The target is the H/ACA RNA-protein complex protein Gar1 from Nitrososphaerota.

Target sequence: MSKLKRGPVFLGILLHNVGNEAVLKGKAVPRLGVKAYDEELNDVGYVTNIFGPVNSHFVAIKLTTDKKYPQGSKFYIME

Starting nanobody (VHH), numbered sequentially along the chain: DVQLVESGGGLVQPGGSLRLSCAASGRTSDVGTMGWFRQAPGKEREFVVAITRSGRTKDAVSLEGRFTISRDNAKNTVYLQINSLRPEDTAVYYCASTDWDSDVIAKKDEFFDYWGQGTLVTVSS

Computed backbone of the complex, before any changes:
């Protein structure tokens, strides 16, 4: 019987940026406003939108960091 | 509750080695990733190294591989081998644990839920 929390949950991968927002191909369905993290668990911003088809959704993150991420970068939320 | 108890600190000469231990007790099923931080006098606490339940490790690049962590899950204990000690390694070393485990290894204090009281390592100058 495990008592461990889930911790970092894979949110999606970076497709491209639109201004200061990163648009991800989504895996998890987050709540709006939750913090988003990179693979090193650095705070990169927060979720602003979830859109697209139910079976193929996208997630927008407003970036609050100056760090640039290449296409395919993985992002996470904490649960 | 989870308790973490460090041991093995002490006074060592430059170039020496030291092995620290951290034993977890209590609700050890809540213990995920374990690691070490340190705090030198007048400085902020900094990440040293961490190890997951499966044995995956990540260390601070600035430590140049001188710090090696290992884990014995049956004993709920982690060990920190510190080699080629330098005066700048003088610090209180803290054991810490998350209440989650993941291939993504946390390096910031805010993600660690349980903390030991620390063990002092002094490297003579």

Every structure and every statement about binding here comes from prediction, not from measurement.

The first variant has tyrosine in place of Asp101 in the binder's CDR3, and it is predicted to bind more tightly than the starting design. The aspartate only grazes Gar1's Leu4, Lys5 and Arg6, whereas the tyrosine lies against them and forms a backbone-to-backbone hydrogen bond with Lys5. Hydrogen bonds also appear from binder Ser29, Asp30 and Ser102 to target Ser2, Lys3 and Arg6, respectively, suggesting that the ring helps settle this whole N-terminal stretch. The variant becomes the reference, the best design so far, from which new variants are made and against which they are judged.

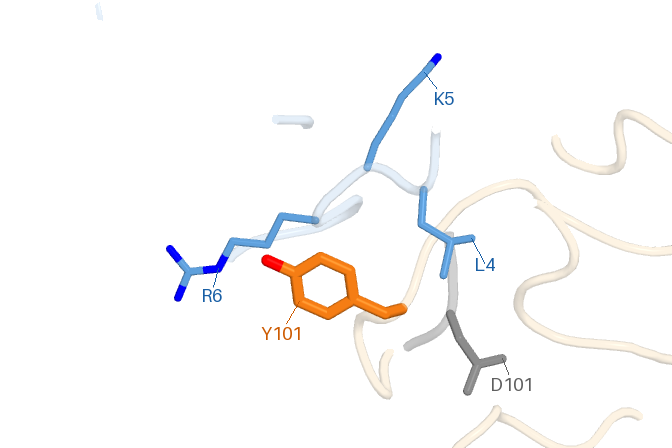
Tyrosine (new, orange) in place of Asp101 (old, gray), with target Leu4, Lys5 and Arg6 in blue. Dashes in these pictures mark polar contacts in a single prediction; the discussion ignores those that don't recur across predictions.

With serine in place of Asp30 and threonine in place of Gly32, both in CDR1, the design ranks worse. Asp30 rests against target Lys3 and hydrogen-bonds to its backbone, while the serine bonds to Ser2 instead. Thr32 gains packing against target Leu4, but binder Arg53 loses its own, and the bond from Ser29 to target Ser2 disappears. The new contacts apparently fail to compensate for the old.

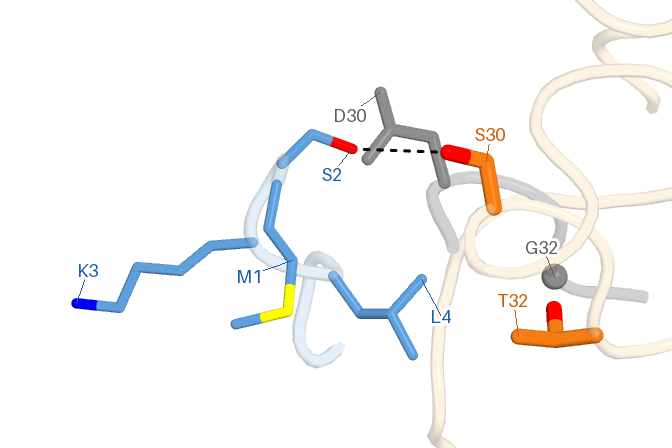
Serine in place of Asp30 and threonine in place of Gly32, beside target Met1 to Leu4.

Glycine in place of Tyr101 reduces predicted binding. The backbone hydrogen bond to target Lys5 survives, but the packing against Leu4, Lys5 and Arg6 leaves with the ring. This single mutation suggests that the side chain contributes in its own right, probably by covering leucine and the nonpolar stems of lysine and arginine.

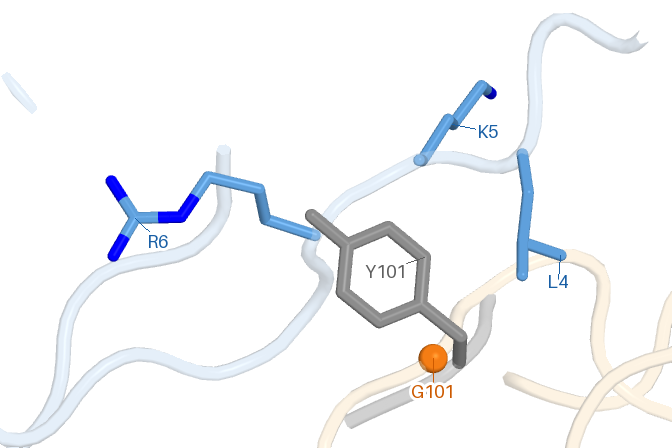
Glycine in place of Tyr101, with target Leu4, Lys5 and Arg6.

A variant with tryptophan in place of Ser102 and leucine in place of Lys108, both in CDR3, ranks far worse. In the reference, Ser102 fits against target Gly7 and Pro8 and hydrogen-bonds to the backbone of Arg6 and Pro8, while Lys108 bonds to target Asn42. The variant cannot be placed reliably on Gar1. Tryptophan may be too bulky for so close an approach, and a leucine side chain cannot hydrogen-bond, but their effects are not separated.

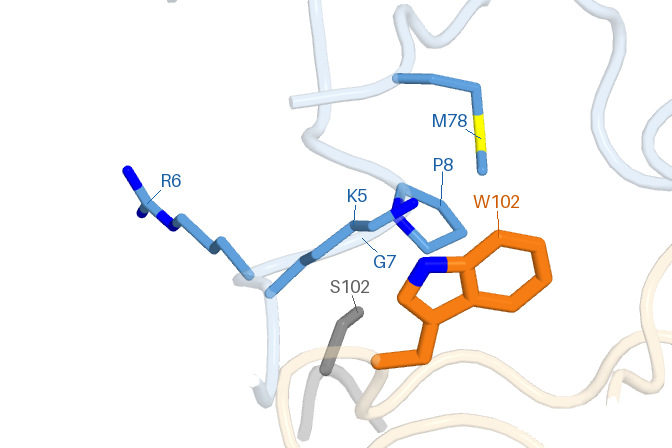
Tryptophan in place of Ser102, overlaid on the reference pose near target Arg6, Gly7, Pro8 and Met78.

Leucine in place of Arg27 in CDR1, together with glycine in place of Ser102, is strongly disfavored by the calculation. Arg27 sits near the like charge of target Lys3, so removing it might seem helpful, yet no dependable complex emerges. Glycine lacks the serine hydroxyl and makes the backbone more flexible, which could loosen the pairing with target Arg6 to Pro8.

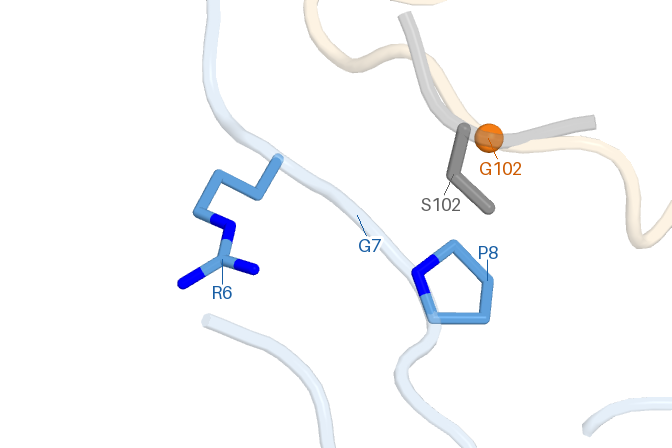
Glycine in place of Ser102, with target Arg6, Gly7 and Pro8.

Phenylalanine in place of Trp100 and valine in place of Ala106, both in CDR3, greatly reduce predicted binding. Trp100 covers target Gly7, Pro8 and Met78 in the reference, and Ala106 just brushes Leu41. The variant's binding mode is uncertain. A smaller ring may cover that surface less well, a branched valine may crowd the loop, or both.

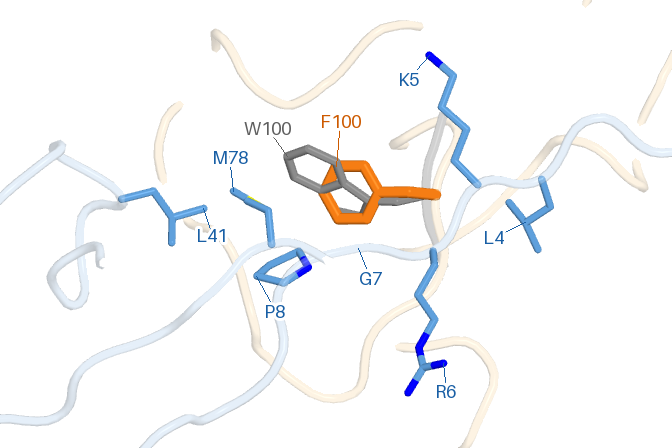
Phenylalanine in place of Trp100, with target residues including Gly7, Pro8, Leu41 and Met78.

With phenylalanine in place of Tyr101 and leucine in place of Ala106, the nanobody is predicted to bind much more weakly. Phe101 keeps the tyrosine's packing and backbone hydrogen bond, and Leu106 adds contact with target Pro8 and Leu41, although binder Lys108 loses its bond to Asn42. These changes do not readily explain so large a drop, but they show that added hydrophobic contact need not improve a design.

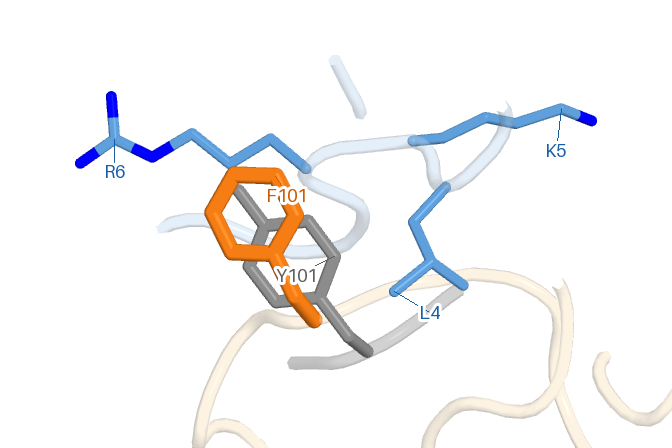
Phenylalanine in place of Tyr101, with target Leu4, Lys5 and Arg6.

The next variant, with glutamate in place of Asp99 and valine in place of Ser102, underperforms badly in silico. Asp99, in CDR3, holds target Lys5 through packing, a salt bridge and a backbone hydrogen bond. Glutamate keeps the charge but carries it farther out, while valine puts a nonpolar branch where serine meets the target backbone. Either could disrupt the fit, and the model offers no trustworthy arrangement to inspect.

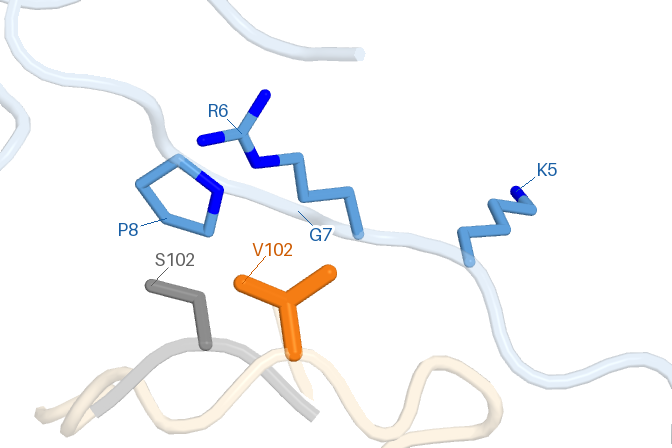
Valine in place of Ser102, overlaid on the reference pose beside target Lys5 to Pro8.

Arginine in place of Lys107 and tyrosine in place of Phe111, both in CDR3, improve predicted binding. Lys107 scarcely reaches target Glu40, whereas arginine, with its longer reach and broad charged group, forms a salt bridge to it. Tyr111 keeps the ring's contact with target Leu41 and Met78 and adds a hydrogen bond to the Leu41 backbone. Each mutation gains a polar interaction, so neither can take sole credit, and both pass into the new reference.

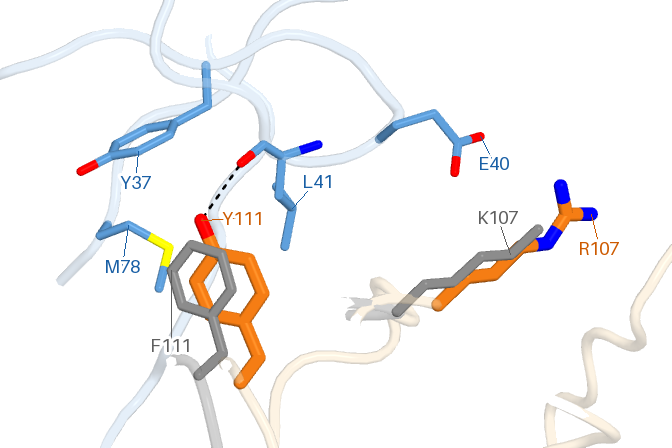
Arginine in place of Lys107 and tyrosine in place of Phe111, with target Tyr37, Glu40, Leu41 and Met78.

The design with arginine in place of Lys58 in CDR2 and alanine in place of Val104 in CDR3 ranks far worse. Before mutation, Lys58 forms a salt bridge with target Glu40, and Val104 nestles against Pro8 and Tyr76. Afterward, the calculation finds no convincing placement. Since arginine preserves the charge, lost hydrophobic bulk at position 104 is a plausible cause, though it is not tested alone.

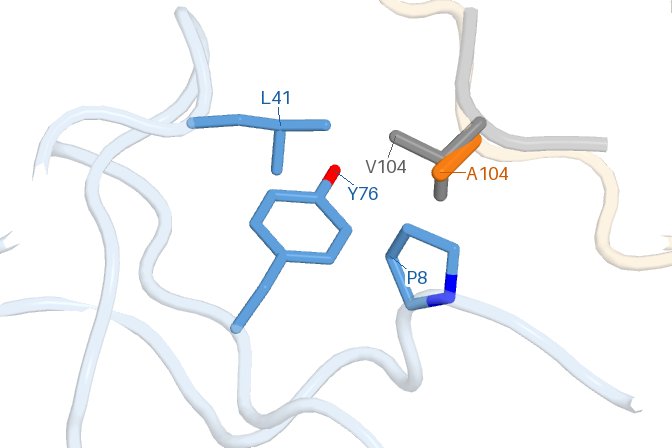
Alanine in place of Val104, with target Pro8, Leu41 and Tyr76.

A variant carrying serine in place of Thr52 in CDR2 and tyrosine in place of Phe112 in CDR3 outperforms the reference in silico. Neither position makes lasting contact with Gar1 before or after mutation, so the contacts do not explain the gain. An indirect effect on loop shape is possible. Both mutations are carried forward in the new reference.

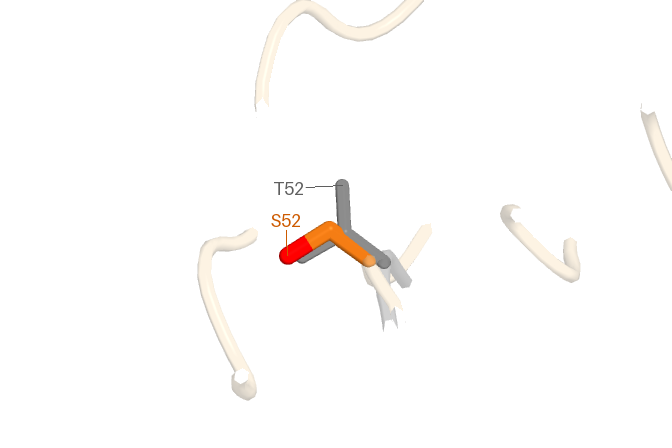
Serine in place of Thr52, with no target residue near enough to be drawn.

Alanine in place of Asp109 leaves predicted binding essentially unchanged. Although this position lies in CDR3, neither side chain steadily engages the target, and the carboxylate appears dispensable. The reference keeps its aspartate.

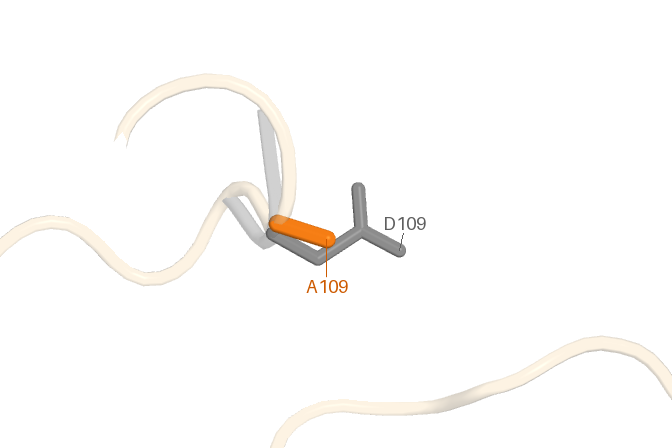
Alanine in place of Asp109, with no target residue close enough to show.

With asparagine in place of Ser29 in CDR1 and alanine again in place of Asp109, the design ranks about level with the reference. Asn29 loses the serine's packing against target Ser2 but keeps the hydrogen bond, which uses the binder's backbone and so may depend little on the side chain. Ala109 remains uninvolved, and neither mutation is retained.

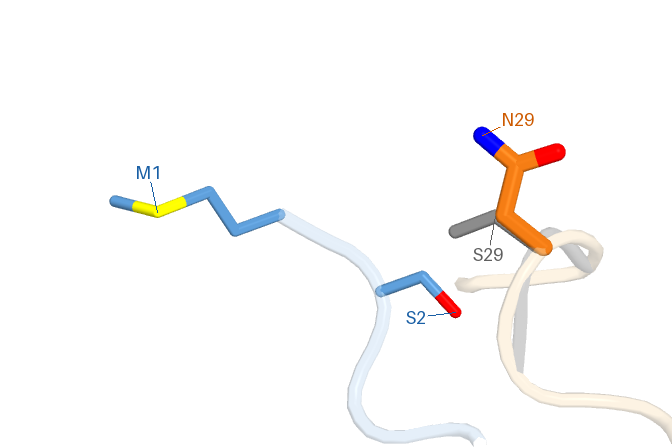
Asparagine in place of Ser29, with target Met1 and Ser2.

Tyrosine in place of Ala106 is heavily disfavored by the calculation. The alanine makes only glancing contact with target Leu41, and the tyrosine variant has no well-defined position on Gar1. Here a single mutation is responsible. Together with the earlier paired variants containing valine and leucine, it suggests that position 106 needs to stay small, and that light contact does not imply usable space.

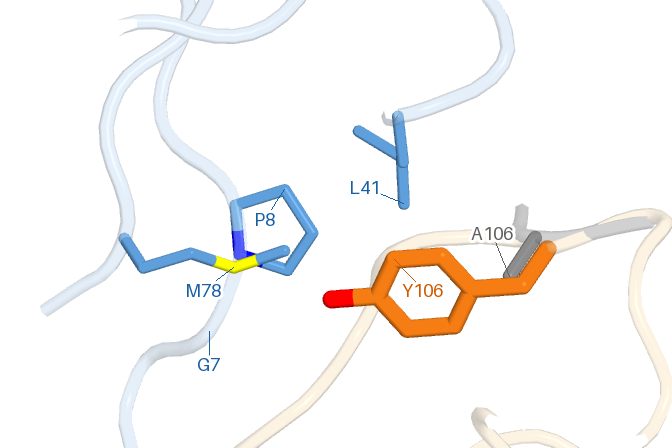
Tyrosine in place of Ala106, overlaid on the reference pose with target Gly7, Pro8, Leu41 and Met78.

Serine in place of Thr33 in CDR1 and arginine in place of Lys108 make no appreciable difference to predicted binding. Position 33 has no persistent contact with the target in either form, and arginine preserves the lysine's hydrogen bond to target Asn42. Either long, basic donor seems to serve, and the reference stays as it is.

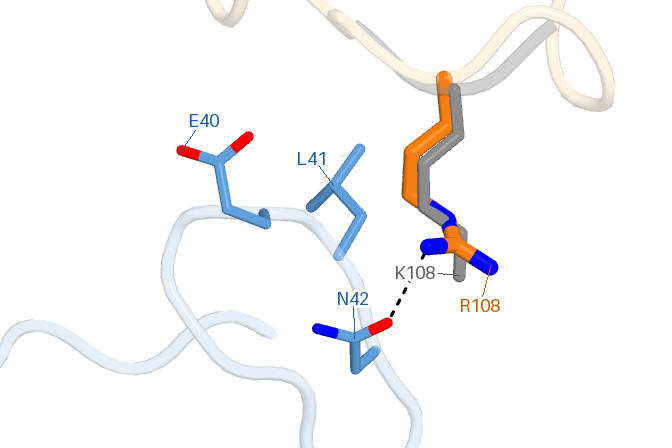
Arginine in place of Lys108, with target Glu40, Leu41 and Asn42.

Given lysine in place of Arg107 and leucine in place of Tyr111, the binder is predicted to bind more weakly. The salt bridge to target Glu40 disappears even though the positive charge remains. Leu111 still touches target Leu41 but loses both the hydrogen bond to its backbone and the contact with Met78. This supports the value of the arginine and tyrosine as a pair, without showing which matters more.

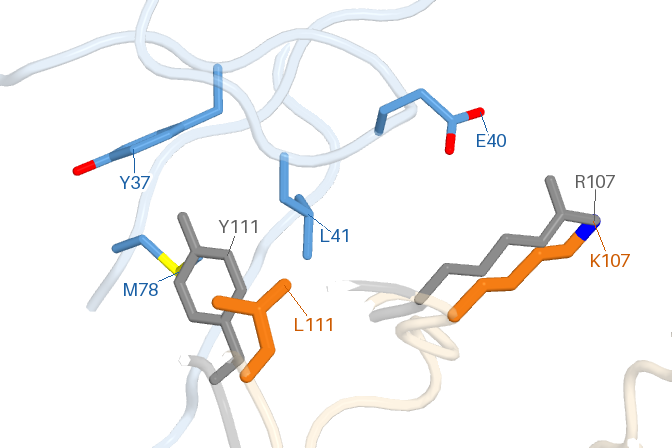
Lysine in place of Arg107 and leucine in place of Tyr111, with target Tyr37, Glu40, Leu41 and Met78.

Isoleucine in place of Arg27 is neither favored nor disfavored, and it is not adopted. It removes the positive charge near target Lys3 and makes no stable contact of its own, so any repulsion there seems to cost little. This tolerance also points to glycine at 102 as the likelier problem in the earlier variant that paired it with leucine at 27.

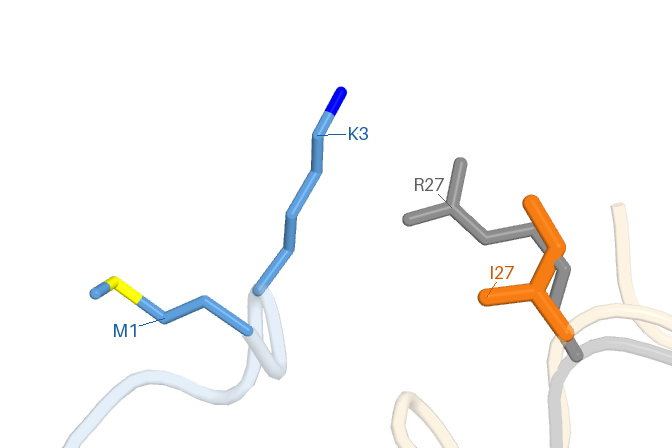
Isoleucine in place of Arg27, with target Met1 and Lys3.

Serine in place of Val31 in CDR1 ranks worse. The valine only skims target Leu4, yet the losses extend beyond that contact. Binder Ser29 and Asp30 lose their hydrogen bonds to target Ser2 and Lys3, and Arg53 no longer leans on Leu4. Val31 may therefore hold CDR1 in a shape that lets its neighbors reach Gar1.

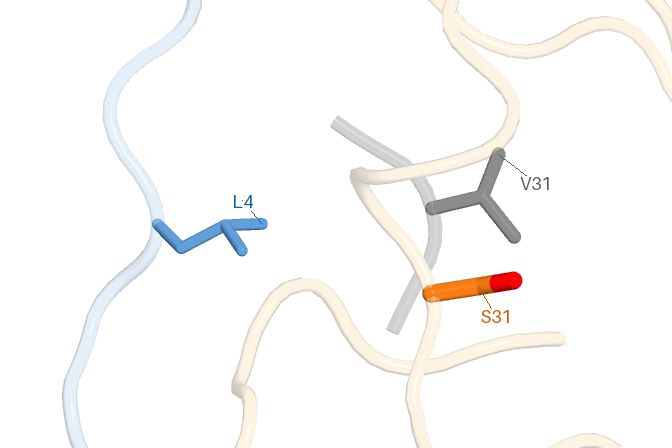
Serine in place of Val31, with target Leu4.

With isoleucine in place of Trp100, predicted binding is sharply reduced. In the current reference the indole spans target Gly7, Pro8 and Leu41, and without it the complex cannot be modelled with confidence. Hydrophobicity alone appears insufficient. A broad, flat ring system is probably needed, which also fits the earlier paired variant with phenylalanine here.

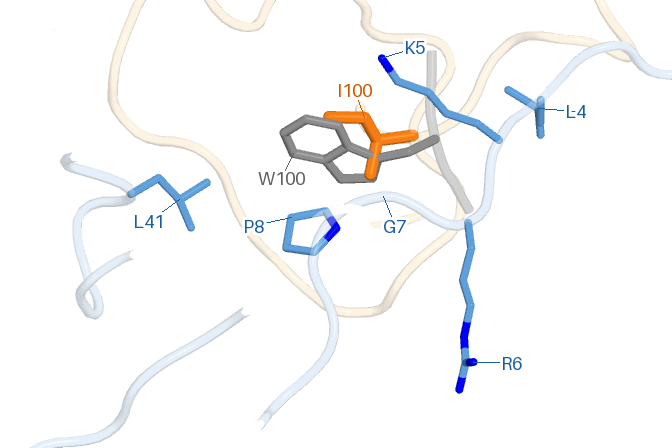
Isoleucine in place of Trp100, overlaid on the reference pose with target Leu4 to Pro8 and Leu41.

The best design overall has serine in place of Thr52, arginine in place of Lys107, and tyrosine in place of each of Asp101, Phe111 and Phe112. It ranks far better than the starting nanobody, and its interface is predicted with confidence.

Final sequence: DVQLVESGGGLVQPGGSLRLSCAASGRTSDVGTMGWFRQAPGKEREFVVAISRSGRTKDAVSLEGRFTISRDNAKNTVYLQINSLRPEDTAVYYCASTDWYSDVIARKDEYYDYWGQGTLVTVSS

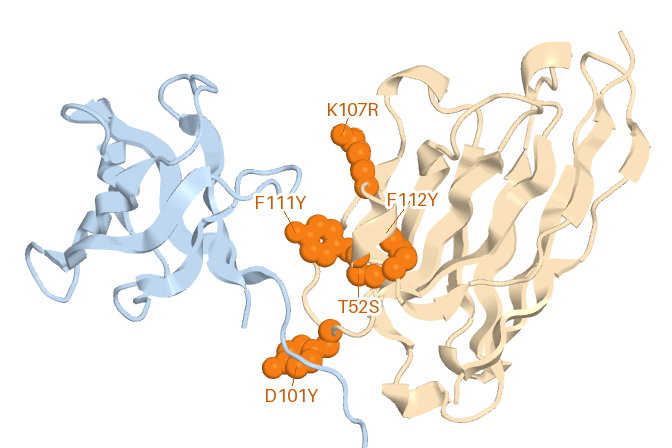
The whole final complex, with Gar1 in pale blue, the binder in pale orange and side chains that differ from the start as orange spheres.

Against Gar1, the predictions favor a binder whose CDR3 pairs with the backbone of the target's N-terminal stretch and covers its nonpolar surfaces. On the binder, this means aspartate at 99 for target Lys5, tryptophan at 100 over Gly7 and Pro8, tyrosine at 101 along Leu4 to Arg6, a small hydrogen-bonding serine at 102, and valine at 104 against Pro8 and Tyr76. At the target loop from Glu40 to Asn42, they favor arginine at 107 for the salt bridge, tyrosine at 111 for packing combined with a hydrogen bond, and lysine or arginine at 108. Binder Ser29, Asp30 and Arg53 hold target Ser2 to Leu4, apparently supported by Val31, while Ser52 and Tyr112 are favored together for reasons the contacts do not reveal.

The calculations argue most directly against shrinking Trp100, stripping the side chain from position 101, putting a bulky residue at 106 or making Val31 polar. Every variant that replaces Ser102 is also strongly disfavored, although each carries a second mutation. Binder positions 27, 29, 33 and 109 tolerate some change, but show no predicted gain from it.